Editing an antibody against Staphylococcus epidermidis holo-[acyl-carrier-protein] synthase

A proline in a surface loop, with a tyrosine just before it and a glycine and a phenylalanine just after, is the landmark of this site on holo-[acyl-carrier-protein] synthase from Staphylococcus epidermidis. The binder is an antibody Fv, with a heavy chain (HC) and a light chain (LC), each numbered sequentially. Every structure and every effect on binding described here is computed, not measured.

Target sequence: MIYGIGIDLIEIERIKNLQNQTKFIERILTIEERDKLNQYTHEQRRLEFLAGRFTVKEAFSKALGTGLGKSVSFQDINCYNDALGKPCIDYPGFYTHVSITHTENYAMSQVILEKNE

Starting antibody: VH: EVQLQQSGPELVKPGASVKMSCKASGYTFTGSTTHWVKQKPGQGLEWIGFILAGADYKKYNEKFKGKATLTSDKSSSTAYMELSSLTSKDSAVYYCARDPPPGGGLKYWGQGTTLTVSS VL: DVLMTQTPLSLPVSLGDQASISCRSSQSLLRKNGNNYLEWYLQKPGQSPKLLIYKATNRLSGVPDRFSGSGSGTDFTLKISRVEAEDLGVYYCFQSLNGRFTFGGGTKLEIK

The two are predicted to dock like this:
């Protein structure tokens, strides 16, 4: 049974134009995600990754229905890739389904939360 | 510091109901699952169910459906378990435990609530 | 329901011995993402259970490196390389796959 669905879209330029991108990264990404970010050297790839992880966490929060902030923070959500490169999120009590896409100018993510059984 | 504080011991008669509590502090209660676990004296652990705080999402072990009812109160950061139609088989220590995001196990446990059902 | 079978039920040891505890599940705990959803807990006398190992092999921060988890699919092992007095108690495996949670029957680690 589907518990919830969420979608989020961001202009990558909004992330590029942040005054303090380092503070944003520390707020949004888990340690594991920051380690992955640091493997990219090209600025556009780094922005795409960062925008993708931002939108997937926003989409996750919408799917959960509790909102970001008091209920679930960015640090509570860790997005990783499986052996086939597919994005995954583990969260207690759910099967999660994640898709992340981007263009040069936009990143978008969709999350579906499925109840077990 | 993360803590789960459970309500005190209960002595009740067969056929009654009891509602025990598990108050969370030192972390975000909403958006995490609270699990309940039974342990009879000298016996092993038995999973009862979980509740996702602040959402209408609960799961029960089939053995405890109709016996246990899980609820939560977001404003007080408290999870509750009610046990109904009590018998001597319900005498046990009941733990609450939290699996915090992003998951990885029941990292935080309450001290347990002892329930004794006696005539 | 997923049945979890632990062996042995009781494991008497001397301090400094190596100990090995087995857990078998009736269904595979391995998901397509490569993770095994199996945990190990220790319950010392008079205490609440304590998480030691998650995802079959990962030690929780603060757990001594003498504890190690191994296995995949349906067969899992917890090893203690040198048993210390603080390690005595009952060990439980626990499956957390797909919201159907099950404890094993427990293994009591005790001084012979």
């Amino acid at each position: 049974m589907i518990y919830g669905i969420g979608i989020d879209l961001i202009e990558i330029e909004r992330i590029k134009n942040l005054q303090n991108q380092t503070k944003f990264i520390e707020r949004i990404l888990t340690i594991e995600e920051r380690d992955k970010l640091n493997q990219y050297t090209h600025e556009q790839r780094r922005l795409e990754f960062l925008a993708g992880r931002f939108t997937v966490k926003e989409a996750f929060s919408k799917a959960l229905g509790t909102g970001l902030g008091k209920s679930v923070s960015f640090q509570d959500i860790n997005c990783y890739n499986d052996a086939l490169g597919k994005p995954c999120i583990d969260y207690p009590g759910f099967y999660t389904h994640v898709s992340i896409t981007h263009t040069e100018n936009y990143a978008m993510s969709q999350v579906i939360l499925e109840k077990n059984e | 510091e993360v803590q789960l504080q459970q309500s005190g011991p209960e002595l009740v008669k067969p056929g009654a109901s009891v509602k025990m509590s598990c108050k969370a502090s030192g972390y975000t209660f909403t958006g995490s699952t609270t699990h309940w676990v039974k342990q009879k004296p000298g016996q092993g652990l038995e999973w009862i169910g979980f509740i996702l705080a602040g959402a209408d999402y609960k799961k029960y072990n089939e053995k405890f459906k109709g016996k246990a009812t899980l609820t939560s109160d977001k404003s007080s950061s408290t999870a509750y378990m009610e046990l109904s139609s009590l018998t001597s088989k319900d005498s046990a220590v009941y733990y609450c435990a939290r699996d915090p995001p992003p998951g990885g196990g029941l990292k935080y446990w309450g001290q347990g609530t002892t329930l004794t059902v006696s005539s | 329901d997923v049945l979890m079978t632990q062996t042995p039920l009781s494991l008497p040891v001397s301090l400094g011995d190596q100990a090995s505890i087995s857990c078998r599940s009736s269904q595979s705990l391995l998901r397509k993402n490569g993770n095994n959803y199996l945990e190990w807990y220790l319950q010392k006398p008079g205490q609440s259970p304590k998480l030691l190992i998650y995802k079959a092999t990962n030690r929780l921060s603060g757990v001594p490196d003498r504890f190690s988890g191994s296995g995949s699919g349906t067969d899992f092992t917890l090893k203690i390389s040198r048993v210390e007095a603080e390690d005595l108690g009952v060990y439980y495996c626990f499956q957390s796959l797909n919201g159907r949670f099950t404890f094993g029957g427990g293994t009591k680690l005790e001084i012979k």

Residues labelled HC or LC belong to the antibody, and all others to the target. Each candidate is made from the current lead, initially the starting antibody, and compared with it.

The first candidate carries HC p.Asp99Phe in CDR-H3, where the aspartate lies against target Pro92. It is predicted to bind more tightly and becomes the current lead. The phenylalanine keeps that contact, and HC Pro102 now meets Asn78. An aromatic face probably suits the nonpolar proline ring better than a carboxylate, which is costly to remove from water.

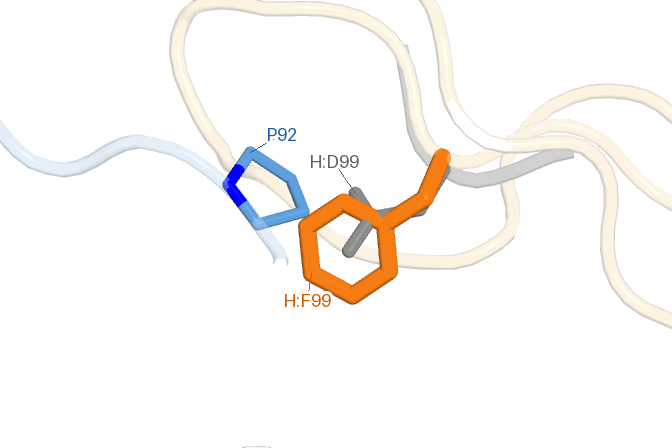
HC p.Asp99Phe beside target Pro92, with the old side chain in gray, the new one in orange and target residues in blue. Throughout, dashed lines are the polar contacts of just the one model drawn; the text follows the consensus of the predictions, so the two can differ.

In CDR-L1, LC p.Asn35His replaces an asparagine that only grazes Tyr80 and Asp90. Predicted affinity is lower, and the edit is dropped. The histidine does rest against Tyr80, so closer contact is no guarantee of a gain. The ring may fit this polar patch less well than the smaller amide.

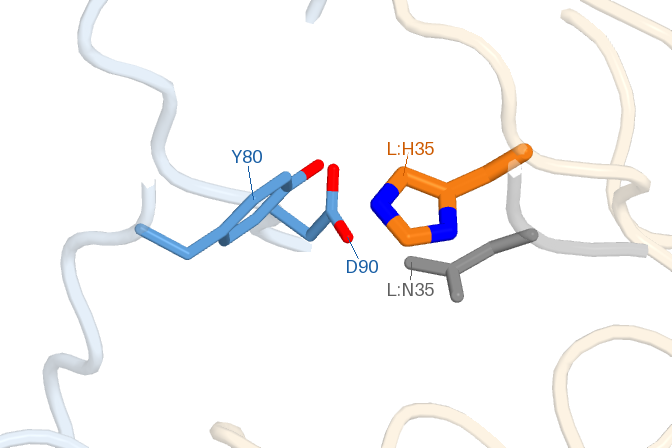
LC p.Asn35His with target Tyr80 and Asp90.

HC p.Pro101Val changes a CDR-H3 proline that sits against Asp76 and Tyr91. This is predicted to weaken binding, so the proline stays. Valine finds no lasting contact, and HC Thr33 comes away from Pro92. Proline restricts the backbone, and it may hold the loop in a shape that valine does not maintain.

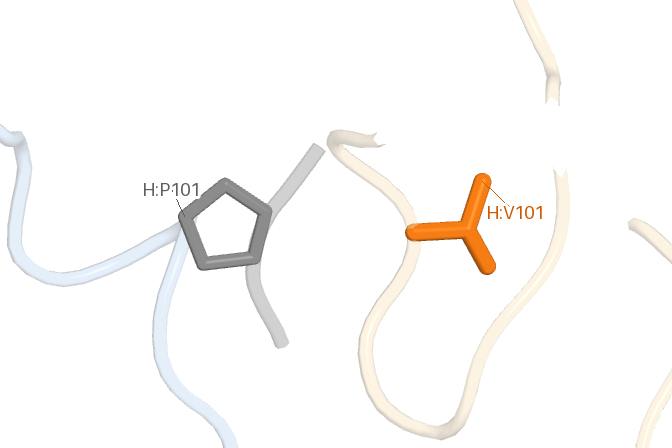
HC p.Pro101Val, with the old binder laid onto the new pose and no target residue close enough to draw.

HC p.Phe99Tyr adds a hydroxyl to the ring touching Pro92. The edit is expected to reduce affinity and is set aside. Tyrosine still touches the proline, so the contacts do not explain the loss. Taken with the original aspartate, it suggests that polar oxygen is unwelcome here.

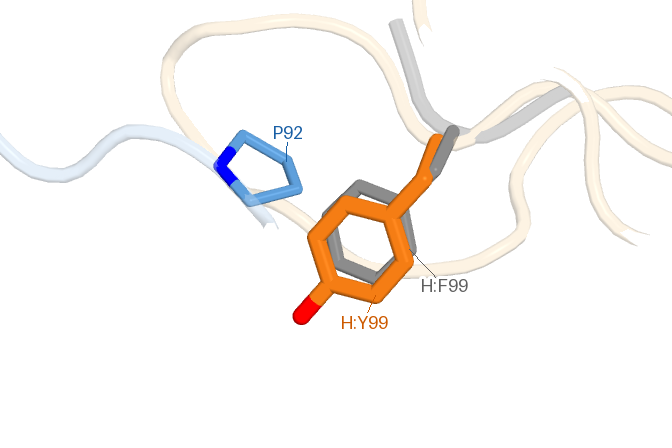
HC p.Phe99Tyr next to target Pro92.

LC p.Arg31Asp reverses the charge of a CDR-L1 residue that leans on Tyr95. The candidate is predicted to bind more weakly and is not kept. Aspartate makes no consistent contact. Although HC Thr30 picks up Thr66, HC Thr33 leaves Pro92, HC Pro101 leaves Tyr91, and LC Asn33 loses its hydrogen bond to Tyr80. The short side chain probably cannot reach Tyr95, and its charge may sit poorly near Asp90.

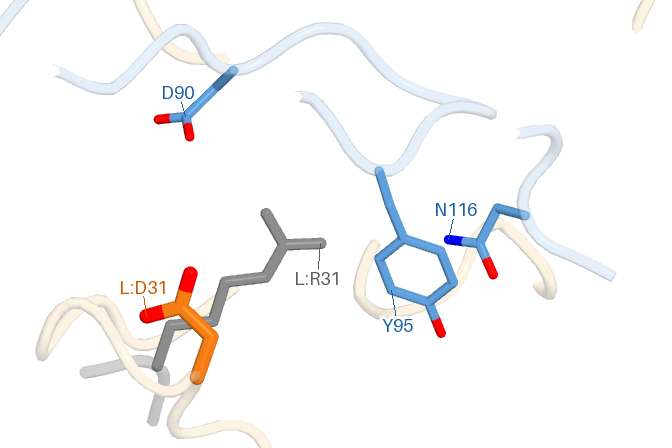
LC p.Arg31Asp with target Asp90, Tyr95 and Asn116.

HC p.Gly31Leu puts a side chain on a CDR-H1 glycine whose backbone hydrogen-bonds to Tyr91. Predicted affinity is far lower, and glycine is retained. The model cannot place this antibody reliably, so there are no new contacts to read. Leucine may be too large where the backbone comes so close to the target.

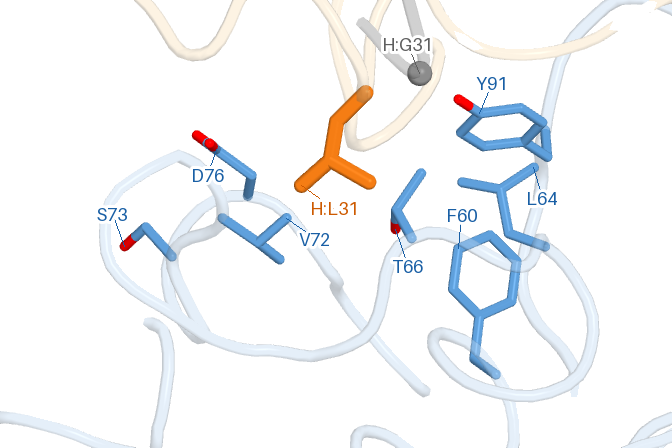
HC p.Gly31Leu among target Phe60, Leu64, Thr66, Val72, Asp76 and Tyr91.

HC p.Pro101Asp returns to the proline against Asp76 and Tyr91. It is predicted to weaken binding greatly and is discarded. No dependable pose emerges. As with valine, the backbone constraint is gone, and a negative charge near Asp76 plausibly adds repulsion.

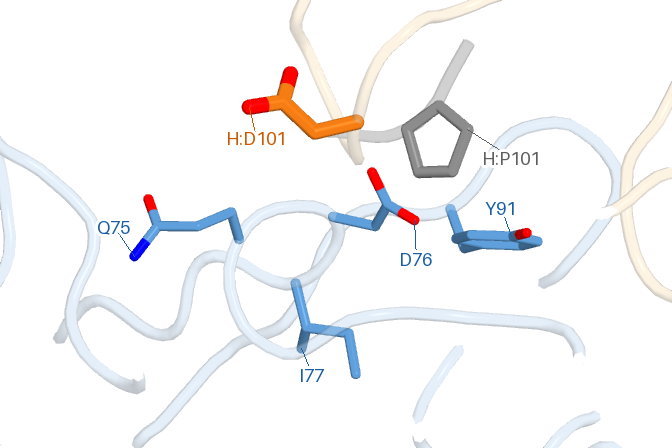
HC p.Pro101Asp with target Gln75, Asp76, Ile77 and Tyr91.

LC p.Asn33Gly removes a CDR-L1 side chain that hydrogen-bonds to Tyr80. This is expected to reduce affinity, and the current lead stands. Glycine merely brushes Asp82 and Ala83, and HC Thr33 again loses Pro92. The missing hydrogen bond is the simplest explanation, though a looser loop could contribute.

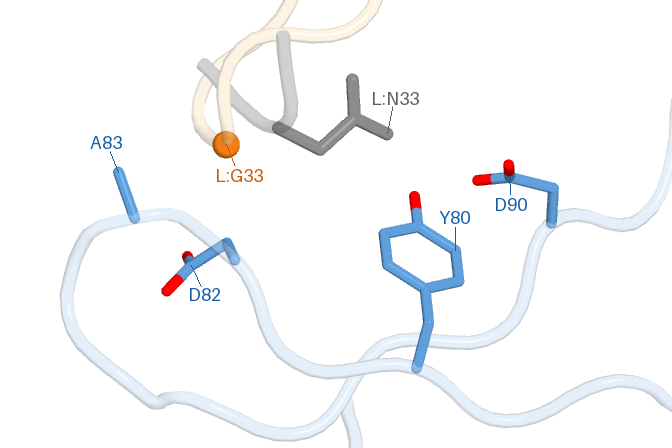
LC p.Asn33Gly near target Tyr80, Asp82, Ala83 and Asp90.

HC p.Tyr57Leu alters a CDR-H2 tyrosine that lies against Gly93, Phe94 and Lys115 and hydrogen-bonds to the backbone of Gly93 and Asn116. The candidate is predicted to bind much more weakly and goes no further. Its position on the target is uncertain. Leucine is nonpolar but has neither a flat ring nor a hydroxyl, and either could be missed.

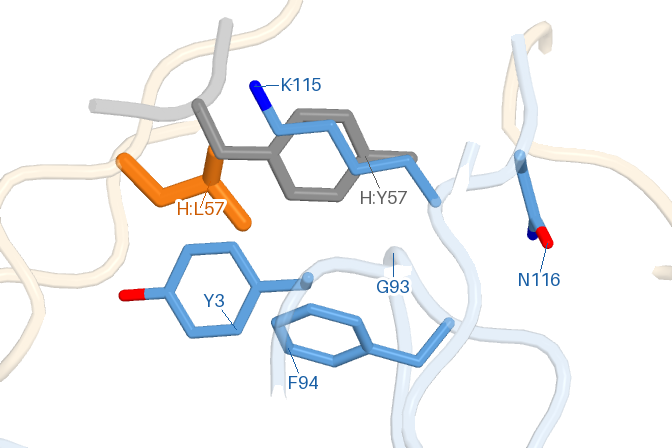
HC p.Tyr57Leu with target Tyr3, Gly93, Phe94, Lys115 and Asn116.

LC p.Tyr37Arg replaces a CDR-L1 tyrosine that both touches and hydrogen-bonds to Asp90. Predicted affinity is lower, so tyrosine stays. Arginine might seem a natural partner for aspartate, yet it settles on nothing. The salt bridge from LC Lys55 to Asp90 disappears, as does the contact of HC Thr33 with Pro92. A second positive charge may disturb a pairing that is already satisfied.

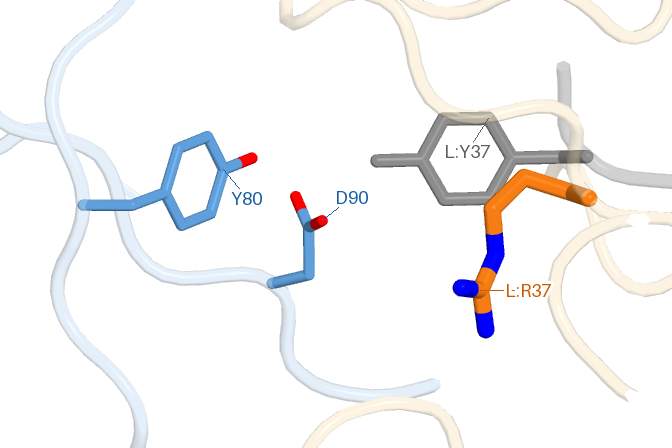
LC p.Tyr37Arg beside target Tyr80 and Asp90.

LC p.Asn33Tyr enlarges the asparagine that hydrogen-bonds to Tyr80. It is expected to reduce affinity sharply and is rejected. The modelled complex is too uncertain to interpret. Since glycine also falls short, this position seems to favor a compact polar group, with tyrosine perhaps too bulky.

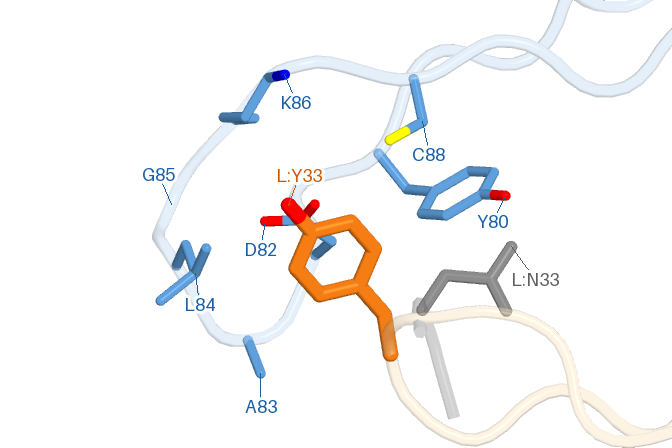
LC p.Asn33Tyr laid onto the earlier design's pose, with target Tyr80, Asp82 to Lys86, and Cys88.

HC p.Tyr57Ser shrinks the tyrosine that spans Gly93, Phe94, Lys115 and Asn116. Binding is predicted to be far weaker, and the edit is left behind. Again there is no trustworthy pose. Serine offers a hydroxyl without the reach, and leucine offers bulk without the hydroxyl, so the site probably uses the whole tyrosine.

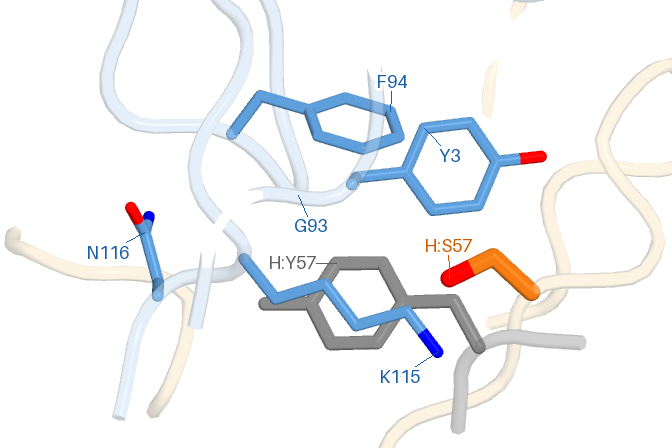
HC p.Tyr57Ser with target Tyr3, Gly93, Phe94, Lys115 and Asn116.

HC p.Tyr27Asp changes a CDR-H1 residue with no regular contact with the target. The candidate is predicted to bind far more weakly and is dropped. It has no well-defined placement, and the contacts offer no explanation. An aromatic residue here often supports the fold of CDR-H1, so the damage may be indirect.

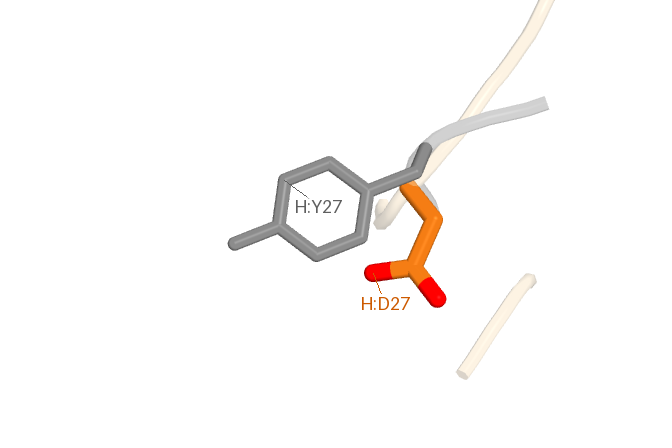
HC p.Tyr27Asp, with no target residue near enough to draw.

HC p.Thr33Ile, also in CDR-H1, replaces a threonine that touches Pro92. It is expected to enhance affinity, and this candidate, which also carries HC Phe99, becomes the current lead. Isoleucine packs against Tyr91 instead, while HC Leu52 gains contact with Tyr3 and Leu64. It keeps the branched shape of threonine but trades the hydroxyl for more hydrocarbon, which likely suits this largely nonpolar surface.

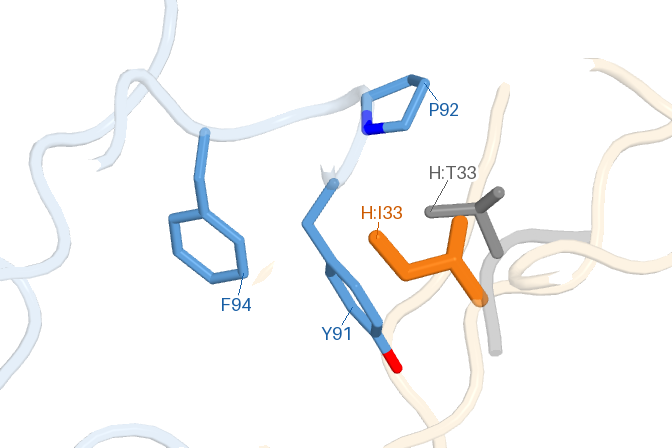
HC p.Thr33Ile with target Tyr91, Pro92 and Phe94.

HC p.Gly31Ser adds a small side chain to the glycine that hydrogen-bonds through its backbone to Tyr91. Predicted affinity is much lower, and glycine remains. The hydrogen bond survives, so its loss cannot be the cause. With both serine and leucine faring badly, the position may have no room for a side chain, or may need backbone angles that glycine adopts most easily.

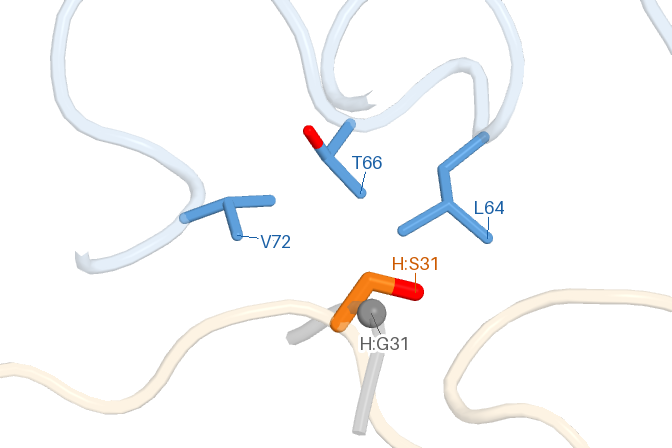
HC p.Gly31Ser near target Leu64, Thr66 and Val72.

In CDR-L3, LC p.Gly99Thr changes a glycine whose backbone hydrogen-bonds to Asn116. The edit is predicted to strengthen binding and joins the current lead. Threonine rests on Gly93 and Lys115, HC Lys59 gains a hydrogen bond to Asn116, and LC Asn33 reaches Asp82. Meanwhile HC Tyr57 and LC Leu97 give up hydrogen bonds to Asn116. This glycine seems to have space beside it, and filling that space may outweigh the lost bonds.

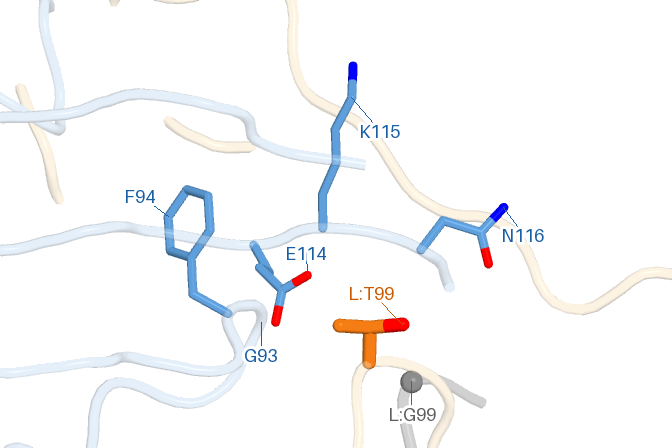
LC p.Gly99Thr with target Gly93, Phe94, Glu114, Lys115 and Asn116.

HC p.Thr30Ala trims a CDR-H1 threonine that packs against Thr66 and shares a backbone-to-backbone hydrogen bond with Val72. This is predicted to weaken binding substantially, so threonine is kept. Alanine only skims Thr66 and Ser71. Farther off, LC Thr99 shifts from Lys115 to Asn116, HC Lys59 loses its bond to Asn116, and HC Tyr57 leaves Tyr3. The threonine side chain may seat the backbone against the target and thereby steady the whole pose.

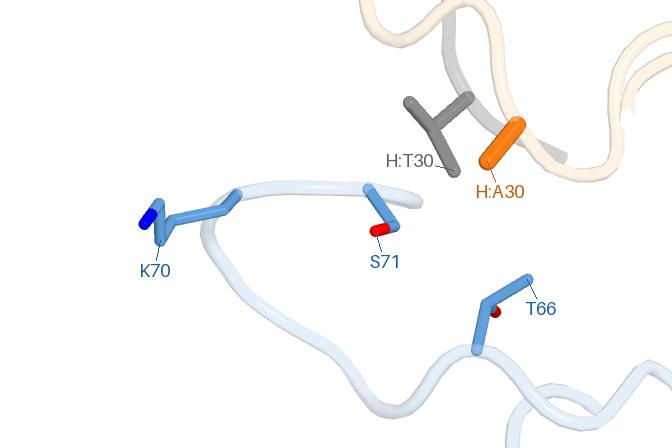
HC p.Thr30Ala with target Thr66, Lys70 and Ser71.

The best design overall carries HC p.Thr33Ile + HC p.Asp99Phe + LC p.Gly99Thr. It is predicted to bind far more tightly than the starting antibody, although its modelled interface is only moderately confident.

Final antibody: VH: EVQLQQSGPELVKPGASVKMSCKASGYTFTGSITHWVKQKPGQGLEWIGFILAGADYKKYNEKFKGKATLTSDKSSSTAYMELSSLTSKDSAVYYCARFPPPGGGLKYWGQGTTLTVSS VL: DVLMTQTPLSLPVSLGDQASISCRSSQSLLRKNGNNYLEWYLQKPGQSPKLLIYKATNRLSGVPDRFSGSGSGTDFTLKISRVEAEDLGVYYCFQSLNTRFTFGGGTKLEIK

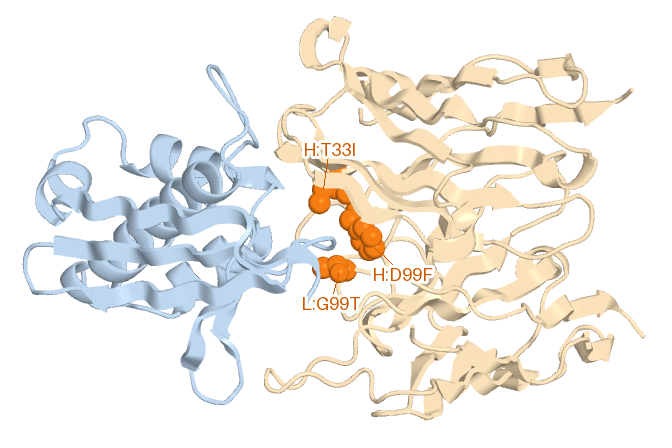
The whole final complex, with the target in pale blue, the antibody in pale orange and side chains that differ from the start as orange spheres.

The predictions favor a binder that covers the target loop from Tyr91 to Phe94 with mostly nonpolar side chains: phenylalanine at HC 99 on Pro92, isoleucine at HC 33 on Tyr91 and Phe94, and a compact threonine at LC 99 on Gly93 and Lys115. Tyrosine at HC 57 supplies both a ring and a hydrogen bond to the Gly93 backbone. Around Tyr80 and Asp90, they favor the existing polar set of LC Asn33, Asn35, Tyr37 and Lys55, with LC Arg31 on Tyr95.

They also favor keeping the residues that appear to set loop shape and seating: HC Tyr27, Thr30, Gly31 and Pro101. The changes to avoid, on these predictions, are a side chain at HC 31, a smaller residue at HC 30 or HC 57, polar oxygen at HC 99, larger rings at LC 33 or LC 35, arginine at LC 37, and aspartate at HC 27, HC 101 or LC 31.